# Notebook: a nanobody against an iron-only hydrogenase system regulator

Target, iron-only hydrogenase system regulator (unclassified Eubacteriales; possibly one domain of it): MQKMIIAVKLNERKENSAKFQEVISNYGDIIKFRVGISGEEQKGLIMLCAEAENKVINNLTDDLKLINELSMNIMEAPV

Starting nanobody, the first parent: QVQLQESGGGLVQAGGSLRLSCAASGNTSGINIVGWYRQAPGKEREFVAAIIGEDLTSYADSVKGRFTISRDNAKNTVYLQMNSLKPEDTAVYYCASDGGSYWGQGTQVTVSS

Backbone model:
Amino acid sequence: MQKMIIAVKLNERKENSAKFQEVISNYGDIIKFRVGISGEEQKGLIMLCAEAENKVINNLTDDLKLINELSMNIMEAPV
Amino acid sequence: QVQLQESGGGLVQAGGSLRLSCAASGNTSGINIVGWYRQAPGKEREFVAAIIGEDLTSYADSVKGRFTISRDNAKNTVYLQMNSLKPEDTAVYYCASDGGSYWGQGTQVTVSS
Repeated sequence: MQKMIIAVKLNERKENSAKFQEVISNYGDIIKFRVGISGEEQKGLIMLCAEAENKVINNLTDDLKLINELSMNIMEAPV
Repeated sequence: QVQLQESGGGLVQAGGSLRLSCAASGNTSGINIVGWYRQAPGKEREFVAAIIGEDLTSYADSVKGRFTISRDNAKNTVYLQMNSLKPEDTAVYYCASDGGSYWGQGTQVTVSS
């Protein structure tokens, strides 16, 4: 069981925002909170806190990488 | 558990078309994201296309405009329509779901000049 902080930056806001929402809804049971700048068509930094086994975390991040022009950094949460 | 089975590969001349199928079976109610990947001999596996949810799609630049991904939820099947095929499209094509939790066995696509 790992607790991870995942920072995501979206480009091409309209299209990628919809894809991002669909991906994270697929993992809703492991995402503990989401903090970001909301607003349609804005590029923004979104911070996710996810808690799951490493394999499930990797599945989430691999699905996020399907979104073109998405930037991502991942760190283990300090606990 | 989910099982994925690719089909539709084969030998085709350059400029031709193929349609690949990825049929899902088992507990498929949570299959929301399906991707196609390919691996040519001596190369790393690369992303080709994905369908996210019902109709959101993402494509690698090398296939954009030539390949179309779609799904038929009644059949639990995702399709990759490949048009204007080139020899460099030659590879084993894999479908995957849930960030790689489930992978198919692969189907060979060979494009001859």

## The site

The target offered a mostly helical surface. A18, V23, L66 and I67 made up its greasy part, with K19 beside them. Acidic residues E15, E22, D62 and D63 and polar residues S25, N26, Y27, N59 and N68 surrounded that patch.

In the parent, CDR1 placed N32 in a hydrogen bond with target E22 and I33 against V23, N26 and D63. From CDR2, I52 lay on K19 and E22, L56 on A18 and K19, and A50 on L66, which framework F47 also covered. The backbone of T57 hydrogen-bonded to K19, and the S58 side chain to the backbone of L66. In CDR3, the G99 backbone reached D63 and S101 bonded to N59.

Structures and binding changes alike were computed by a model judging predicted interfaces; nothing here was measured. Each mutant was compared with the parent of the moment, and replaced it only when predicted to be better.

## CDR1, position 33

The first mutant carried I to L at position 33. Regarding the target, it was predicted to be a far worse binder than the parent, which was kept. I33 had rested on target V23, N26 and D63; with L33 the model settled on no reliable placement. Both side chains are greasy and equal in size, so the old contacts do not explain so large a drop.

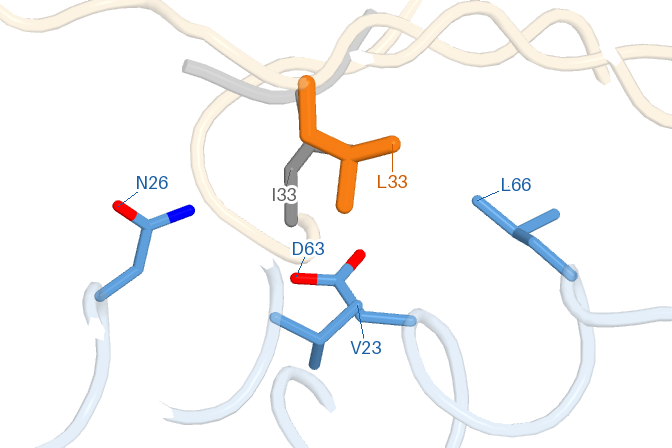
Close-up of I to L at position 33, with the old side chain gray, the new one orange and target residues V23, N26, D63 and L66 blue. Here and below, any dashes link polar atoms that lie close in one sampled model; only those that persist from model to model count as bonds in the text.

## CDR2, across K19 and E22

The next mutant paired L to T at position 56 with T to A at position 57. Its predicted strength of binding shrank greatly, and the parent stayed. L56 had covered A18 and K19, while the T57 backbone bonded to K19. No trustworthy pose remained. Threonine is smaller and more polar than leucine, which may have weakened the cover over A18, but the two substitutions were not separated.

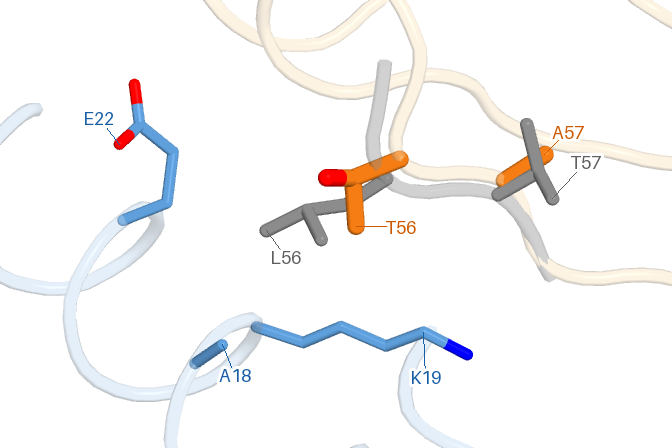
Close-up of L to T at position 56 and T to A at position 57, laid onto the earlier design's pose, with target A18, K19 and E22.

Another mutant put W in place of T at position 57. It was predicted to engage the target far less strongly than the parent did, so the parent was unchanged. T57 had met K19 through its backbone; W57 had no dependable position at the site. Without one, the contacts cannot say why.

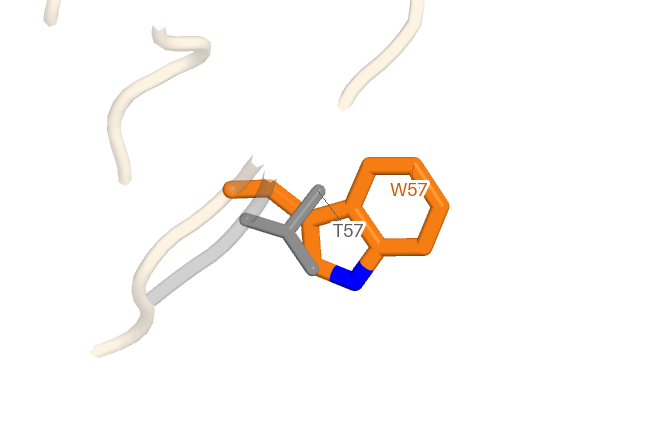
Close-up of T to W at position 57, with no target residue close enough to be drawn.

I to L at position 52 was then combined with S to D at position 101. This mutant was predicted to be a far worse binder than the parent, which was retained. I52 had packed against K19 and E22, and S101 had hydrogen-bonded to N59. The model gave no firm pose for either replacement, leaving the shares of the two substitutions unknown.

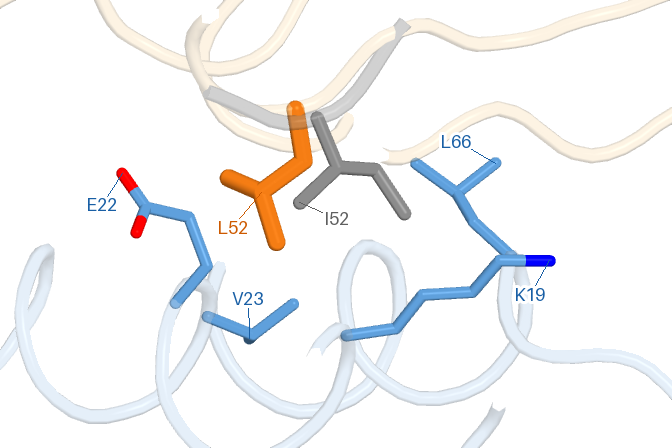
Close-up of I to L at position 52, laid onto the earlier design's pose, with target K19, E22, V23 and L66.

Position 52 next changed from I to F. For this mutant the predicted strength of binding grew, and it became the parent. F52 kept the contacts with K19 and E22 and added V23, L66 and I67, although I33 no longer packed on N26. The likely gain was a larger greasy surface over the target's own greasy patch.

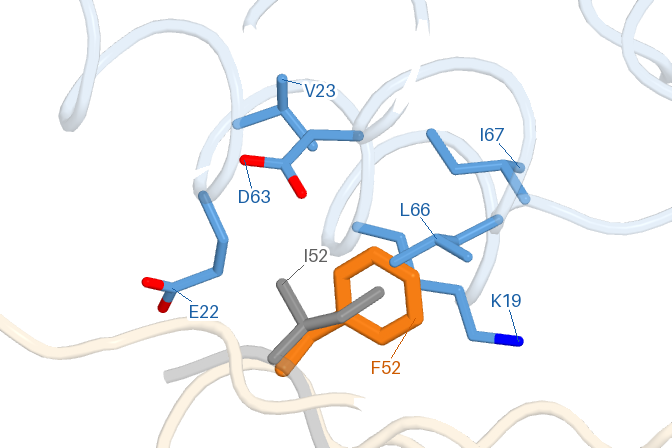
Close-up of I to F at position 52, with target K19, E22, V23, D63, L66 and I67.

## CDR3, between the two helices

In the F52 parent, position 99 changed from G to Y. The mutant was predicted to engage the target far less strongly than the parent did, and was not carried forward. G99 had offered a backbone hydrogen bond to D63. Y99 received no reliable placement, so its contacts could not be judged.

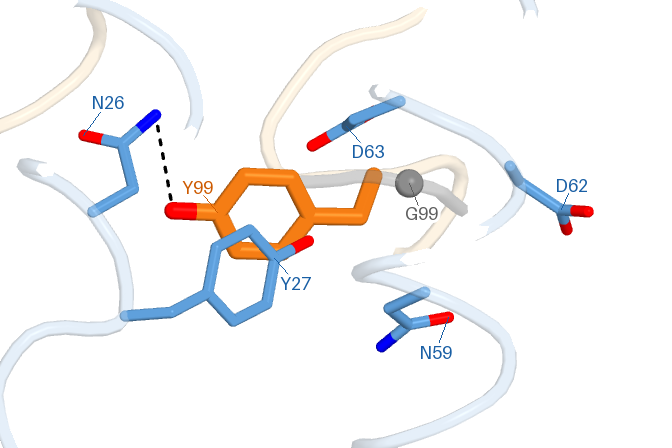
Close-up of G to Y at position 99, with target N26, Y27, N59, D62 and D63.

A double mutant carried D to N at position 98 and S to G at position 101. It was predicted to be a better binder than the parent and took its place. D98 had bonded to N26 through its side chain and to Y27 through its backbone; N98 only grazed N26, Y27, N59 and D63. G101 lost the hydrogen bond to N59, while N32 gained one to S25. Removing a negative charge near D63 may have helped, but the pair was not split.

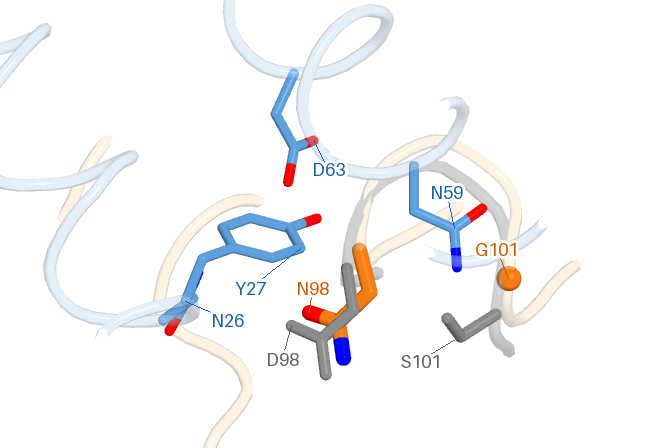
Close-up of D to N at position 98 and S to G at position 101, with target N26, Y27, N59 and D63.

## CDR1, position 32

N to S at position 32 followed. The predicted strength of binding persisted, about level with the parent, which was kept. N32 had hydrogen-bonded to the side chains of E22, S25 and N26 and to the backbone of E22. The shorter S32 still bonded to E22 and N26, and I33 now packed on E22. Those surviving polar contacts may account for the near tie.

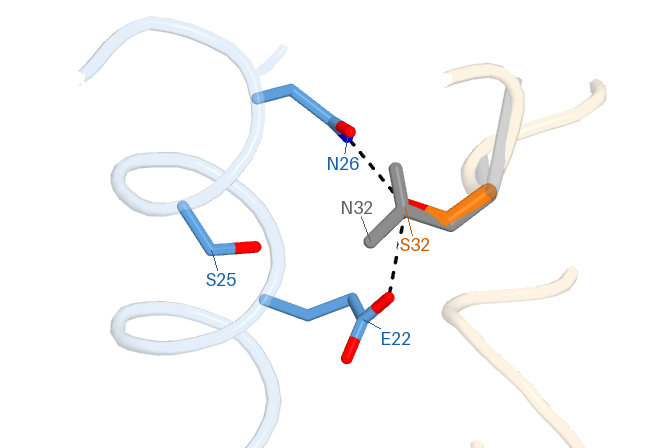
Close-up of N to S at position 32, with target E22, S25 and N26.

## CDR3, position 99 beside N98 and G101

G to Y at position 99 was tried again, now beside N98 and G101. This time the mutant was predicted to engage the target more strongly than the parent did, and it became the parent. The G99 backbone bond to D63 gave way to packing on N26 and Y27 and a backbone bond to Y27. N98 now bonded to N59 through its backbone and to D63 through its side chain, while N32 lost S25. The aromatic ring probably suited Y27. The altered neighbors may explain the contrast with the earlier attempt, though not which of them mattered.

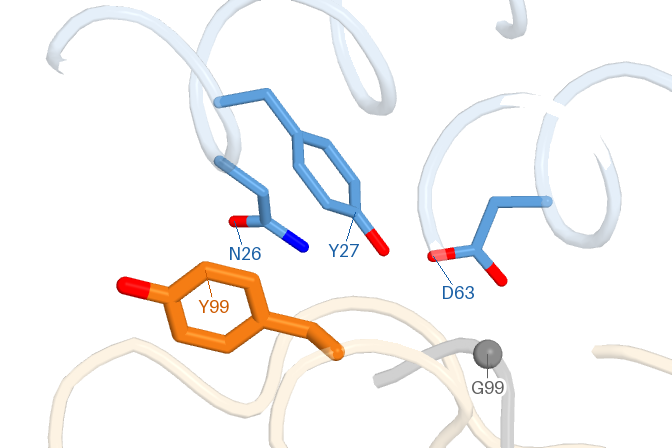
Close-up of G to Y at position 99, the old binder laid onto the new pose, with target N26, Y27 and D63.

## CDR1 and CDR2, around L66

A triple mutant held G to Y at position 30, I to M at position 33 and S to A at position 58. It was predicted to be a far worse binder than the parent, which stayed. Position 30 only skimmed N26 before and after. M33 exchanged V23 for L66 and kept D63. S58 had bonded to K19, N68 and the backbone of L66; A58 merely brushed L66, and A50 lost its packing there. New contacts from L56 to E15 and from N98 to N59 did not compensate. Alanine cannot replace serine's side-chain hydrogen bonds, a plausible part of the loss, though three substitutions were mixed.

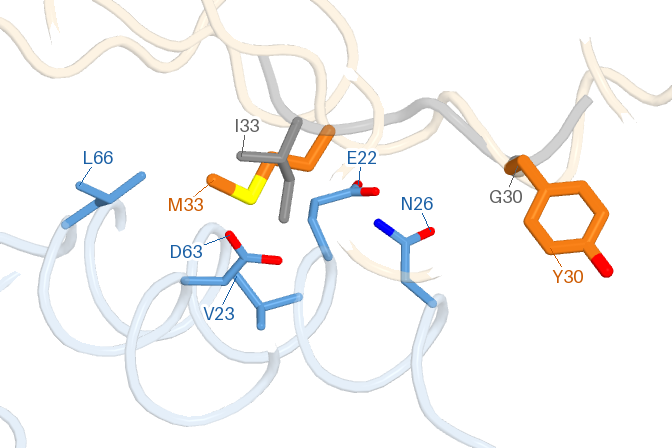
Close-up of I to M at position 33 and G to Y at position 30, with target E22, V23, N26, D63 and L66.

## CDR3, position 101

Position 101 went from G to D. The predicted strength of binding persisted, about equal to the parent's, and the parent was kept. G101 had just touched N59; D101 formed a salt bridge with target K55, an expected match of opposite charges. N32 lost its bond to N26, which may have offset that gain.

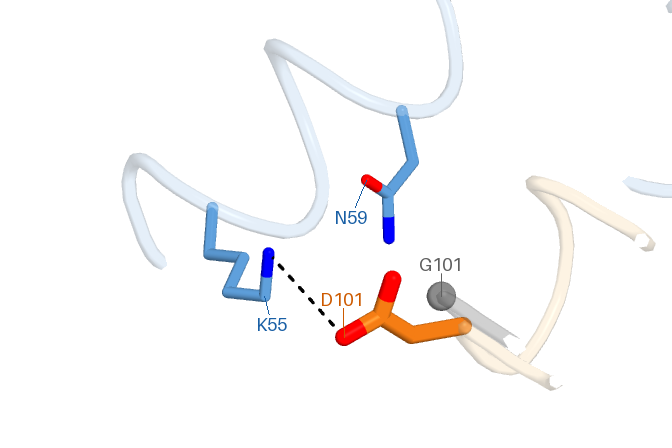
Close-up of G to D at position 101, with target K55 and N59.

## CDR2, positions 52 and 58

F to I at position 52 restored the original residue in the newer parent. The mutant was predicted to engage the target less strongly than the parent did, so F52 remained. I52 held K19 and E22 but gave up V23, L66 and I67. The smaller side chain probably covered too little of the greasy patch.

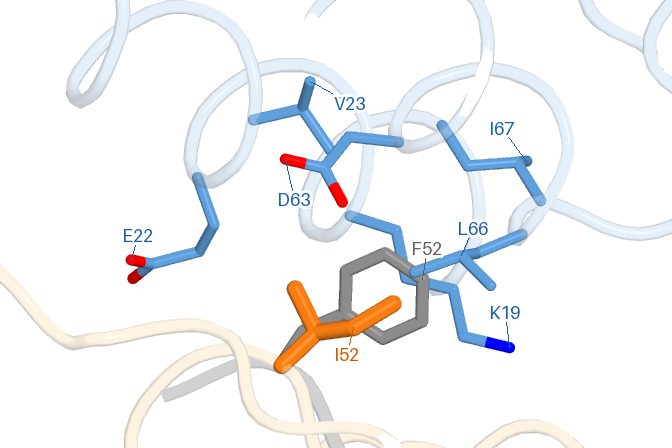
Close-up of F to I at position 52, with target K19, E22, V23, D63, L66 and I67.

Next came G to S at position 30 with S to L at position 58. This mutant was predicted to be a far worse binder than the parent, which was retained. S30 still only grazed N26. L58 packed on L66 but lost the hydrogen bonds to K19, N68 and the L66 backbone; N32 also lost N26, and A50 lost L66. Greasy contact apparently did not make up for the lost polar ones, though the pair was not separated.

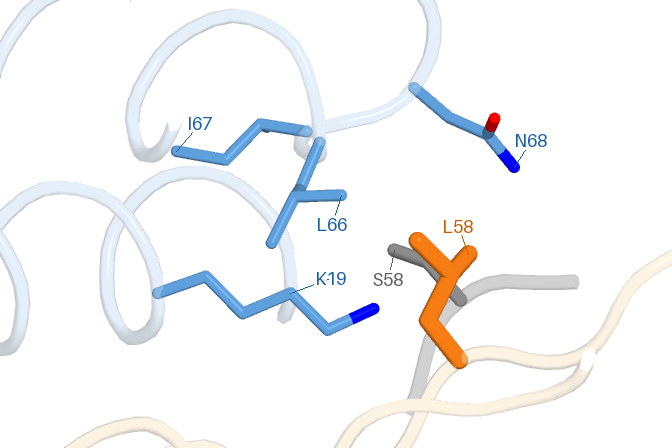
Close-up of S to L at position 58, with target K19, L66, I67 and N68.

## All three loops

Another triple mutant combined T to I at position 28, T to I at position 57 and Y to F at position 99. Its predicted strength of binding grew, and it became the parent. Position 28 had no steady target contact either way, and the position 57 backbone kept its bond to K19. F99 still packed on N26 and Y27 but lost the backbone bond to Y27. The contacts do not explain the gain, nor show which substitution brought it.

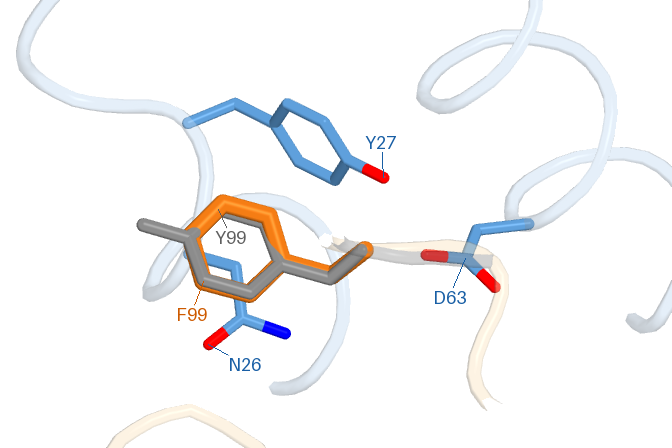
Close-up of Y to F at position 99, with target N26, Y27 and D63.

## CDR3, position 98

N to R at position 98 was tested in this parent. The mutant was predicted to engage the target less strongly than the parent did, and N98 was kept. R98 formed a salt bridge with D62 and preserved the backbone bond to N59, but lost N98's hydrogen bond to D63 and its packing there. The new charge pairing seemingly did not repay that loss.

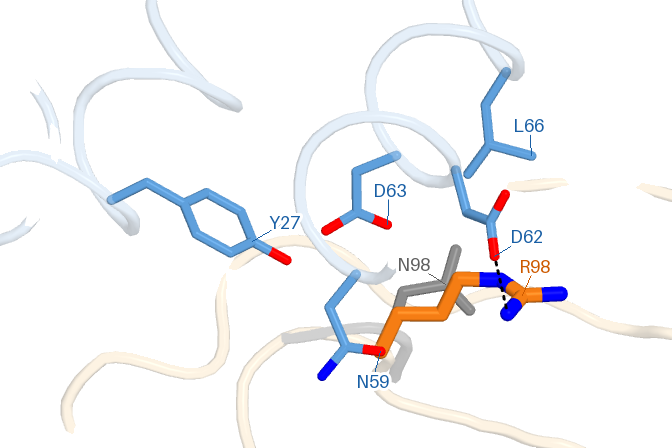
Close-up of N to R at position 98, with target Y27, N59, D62, D63 and L66.

## CDR2, positions 57 and 52

Position 57 changed from I to F. The mutant was predicted to be about as good a binder as the parent, which stayed. Both residues made the same backbone hydrogen bond to K19. That unchanged contact fits the near tie, and suggests the side chain counted for little in this exchange.

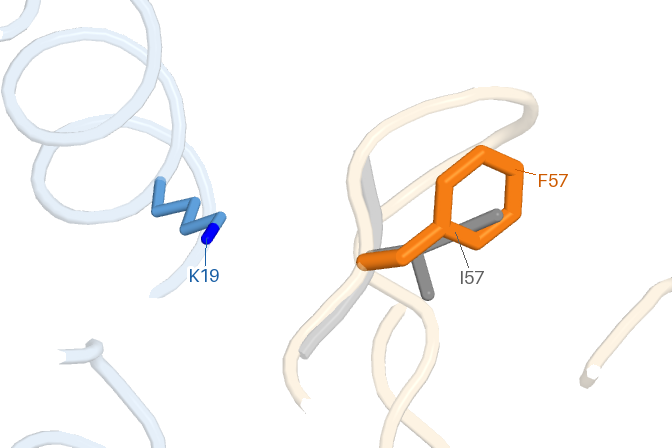
Close-up of I to F at position 57, with target K19.

F to I at position 52 was then repeated in the latest parent. The predicted strength of binding shrank, and F52 was kept. I52 again touched K19 and E22 but missed V23, L66 and I67. N32 also lost its bond to the E22 backbone, and I33 its packing on E22. Lost greasy cover remained the likeliest reason.

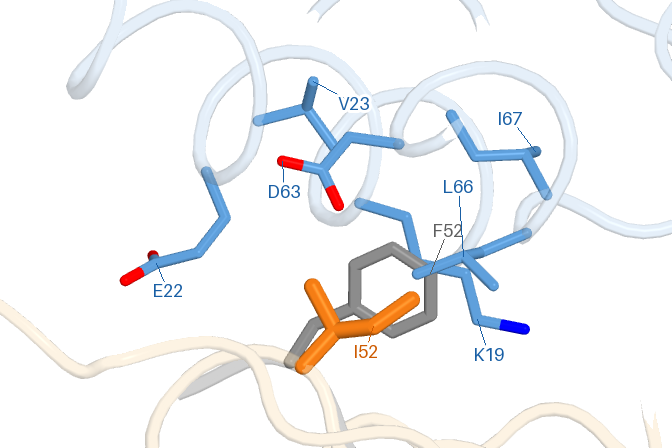
Close-up of F to I at position 52, with target K19, E22, V23, D63, L66 and I67.

## The full interface

The best design was therefore the parent with I28, F52, I57, N98, F99 and G101. It was predicted to bind far better than the starting nanobody, through a confidently modelled interface. Whether it binds in reality is unknown.

Final nanobody: QVQLQESGGGLVQAGGSLRLSCAASGNISGINIVGWYRQAPGKEREFVAAIFGEDLISYADSVKGRFTISRDNAKNTVYLQMNSLKPEDTAVYYCASNFGGYWGQGTQVTVSS

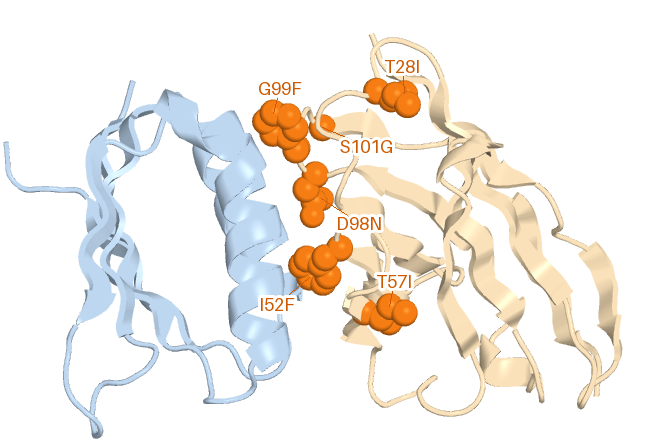
The whole final complex, with the target pale blue, the binder pale orange and the side chains that differ from the start shown as orange spheres.

## What this target wants from a binder

The predictions favor a broad aromatic side chain at binder position 52, over target V23, L66 and I67. This was the clearest lesson: F beat I when introduced, and I did worse both times it returned. Around that center, F47 and A50 covered L66, and L56 covered A18 and K19 with E15 alongside.

At position 58, they favor a small polar side chain able to hydrogen-bond with K19, N68 and the L66 backbone. Both mutants that lost serine there fared far worse, though each carried other substitutions. Position 57 served through its backbone bond to K19: I and F were nearly equal, but W did badly in the first parent, so tolerance there may depend on context.

In CDR1, a polar residue at position 32 suits E22 and N26, with N and S about equal. I33 is best left alone: L fared far worse by itself, and M did so in company.

In CDR3, N98 is favored for reaching N59 and D63, and R was worse despite its salt bridge to D62. An aromatic residue at position 99 suits N26 and Y27, but Y helped only once N98 and G101 were present. Y against F remains unsettled, because that exchange came with two others. At position 101, G and D were about equal in the later parent, so a salt bridge to K55 is no assured gain.

The predictions advise against trimming the greasy cover at position 52, giving up the polar contacts of S58, or counting on a new charge pair to pay for contacts lost elsewhere.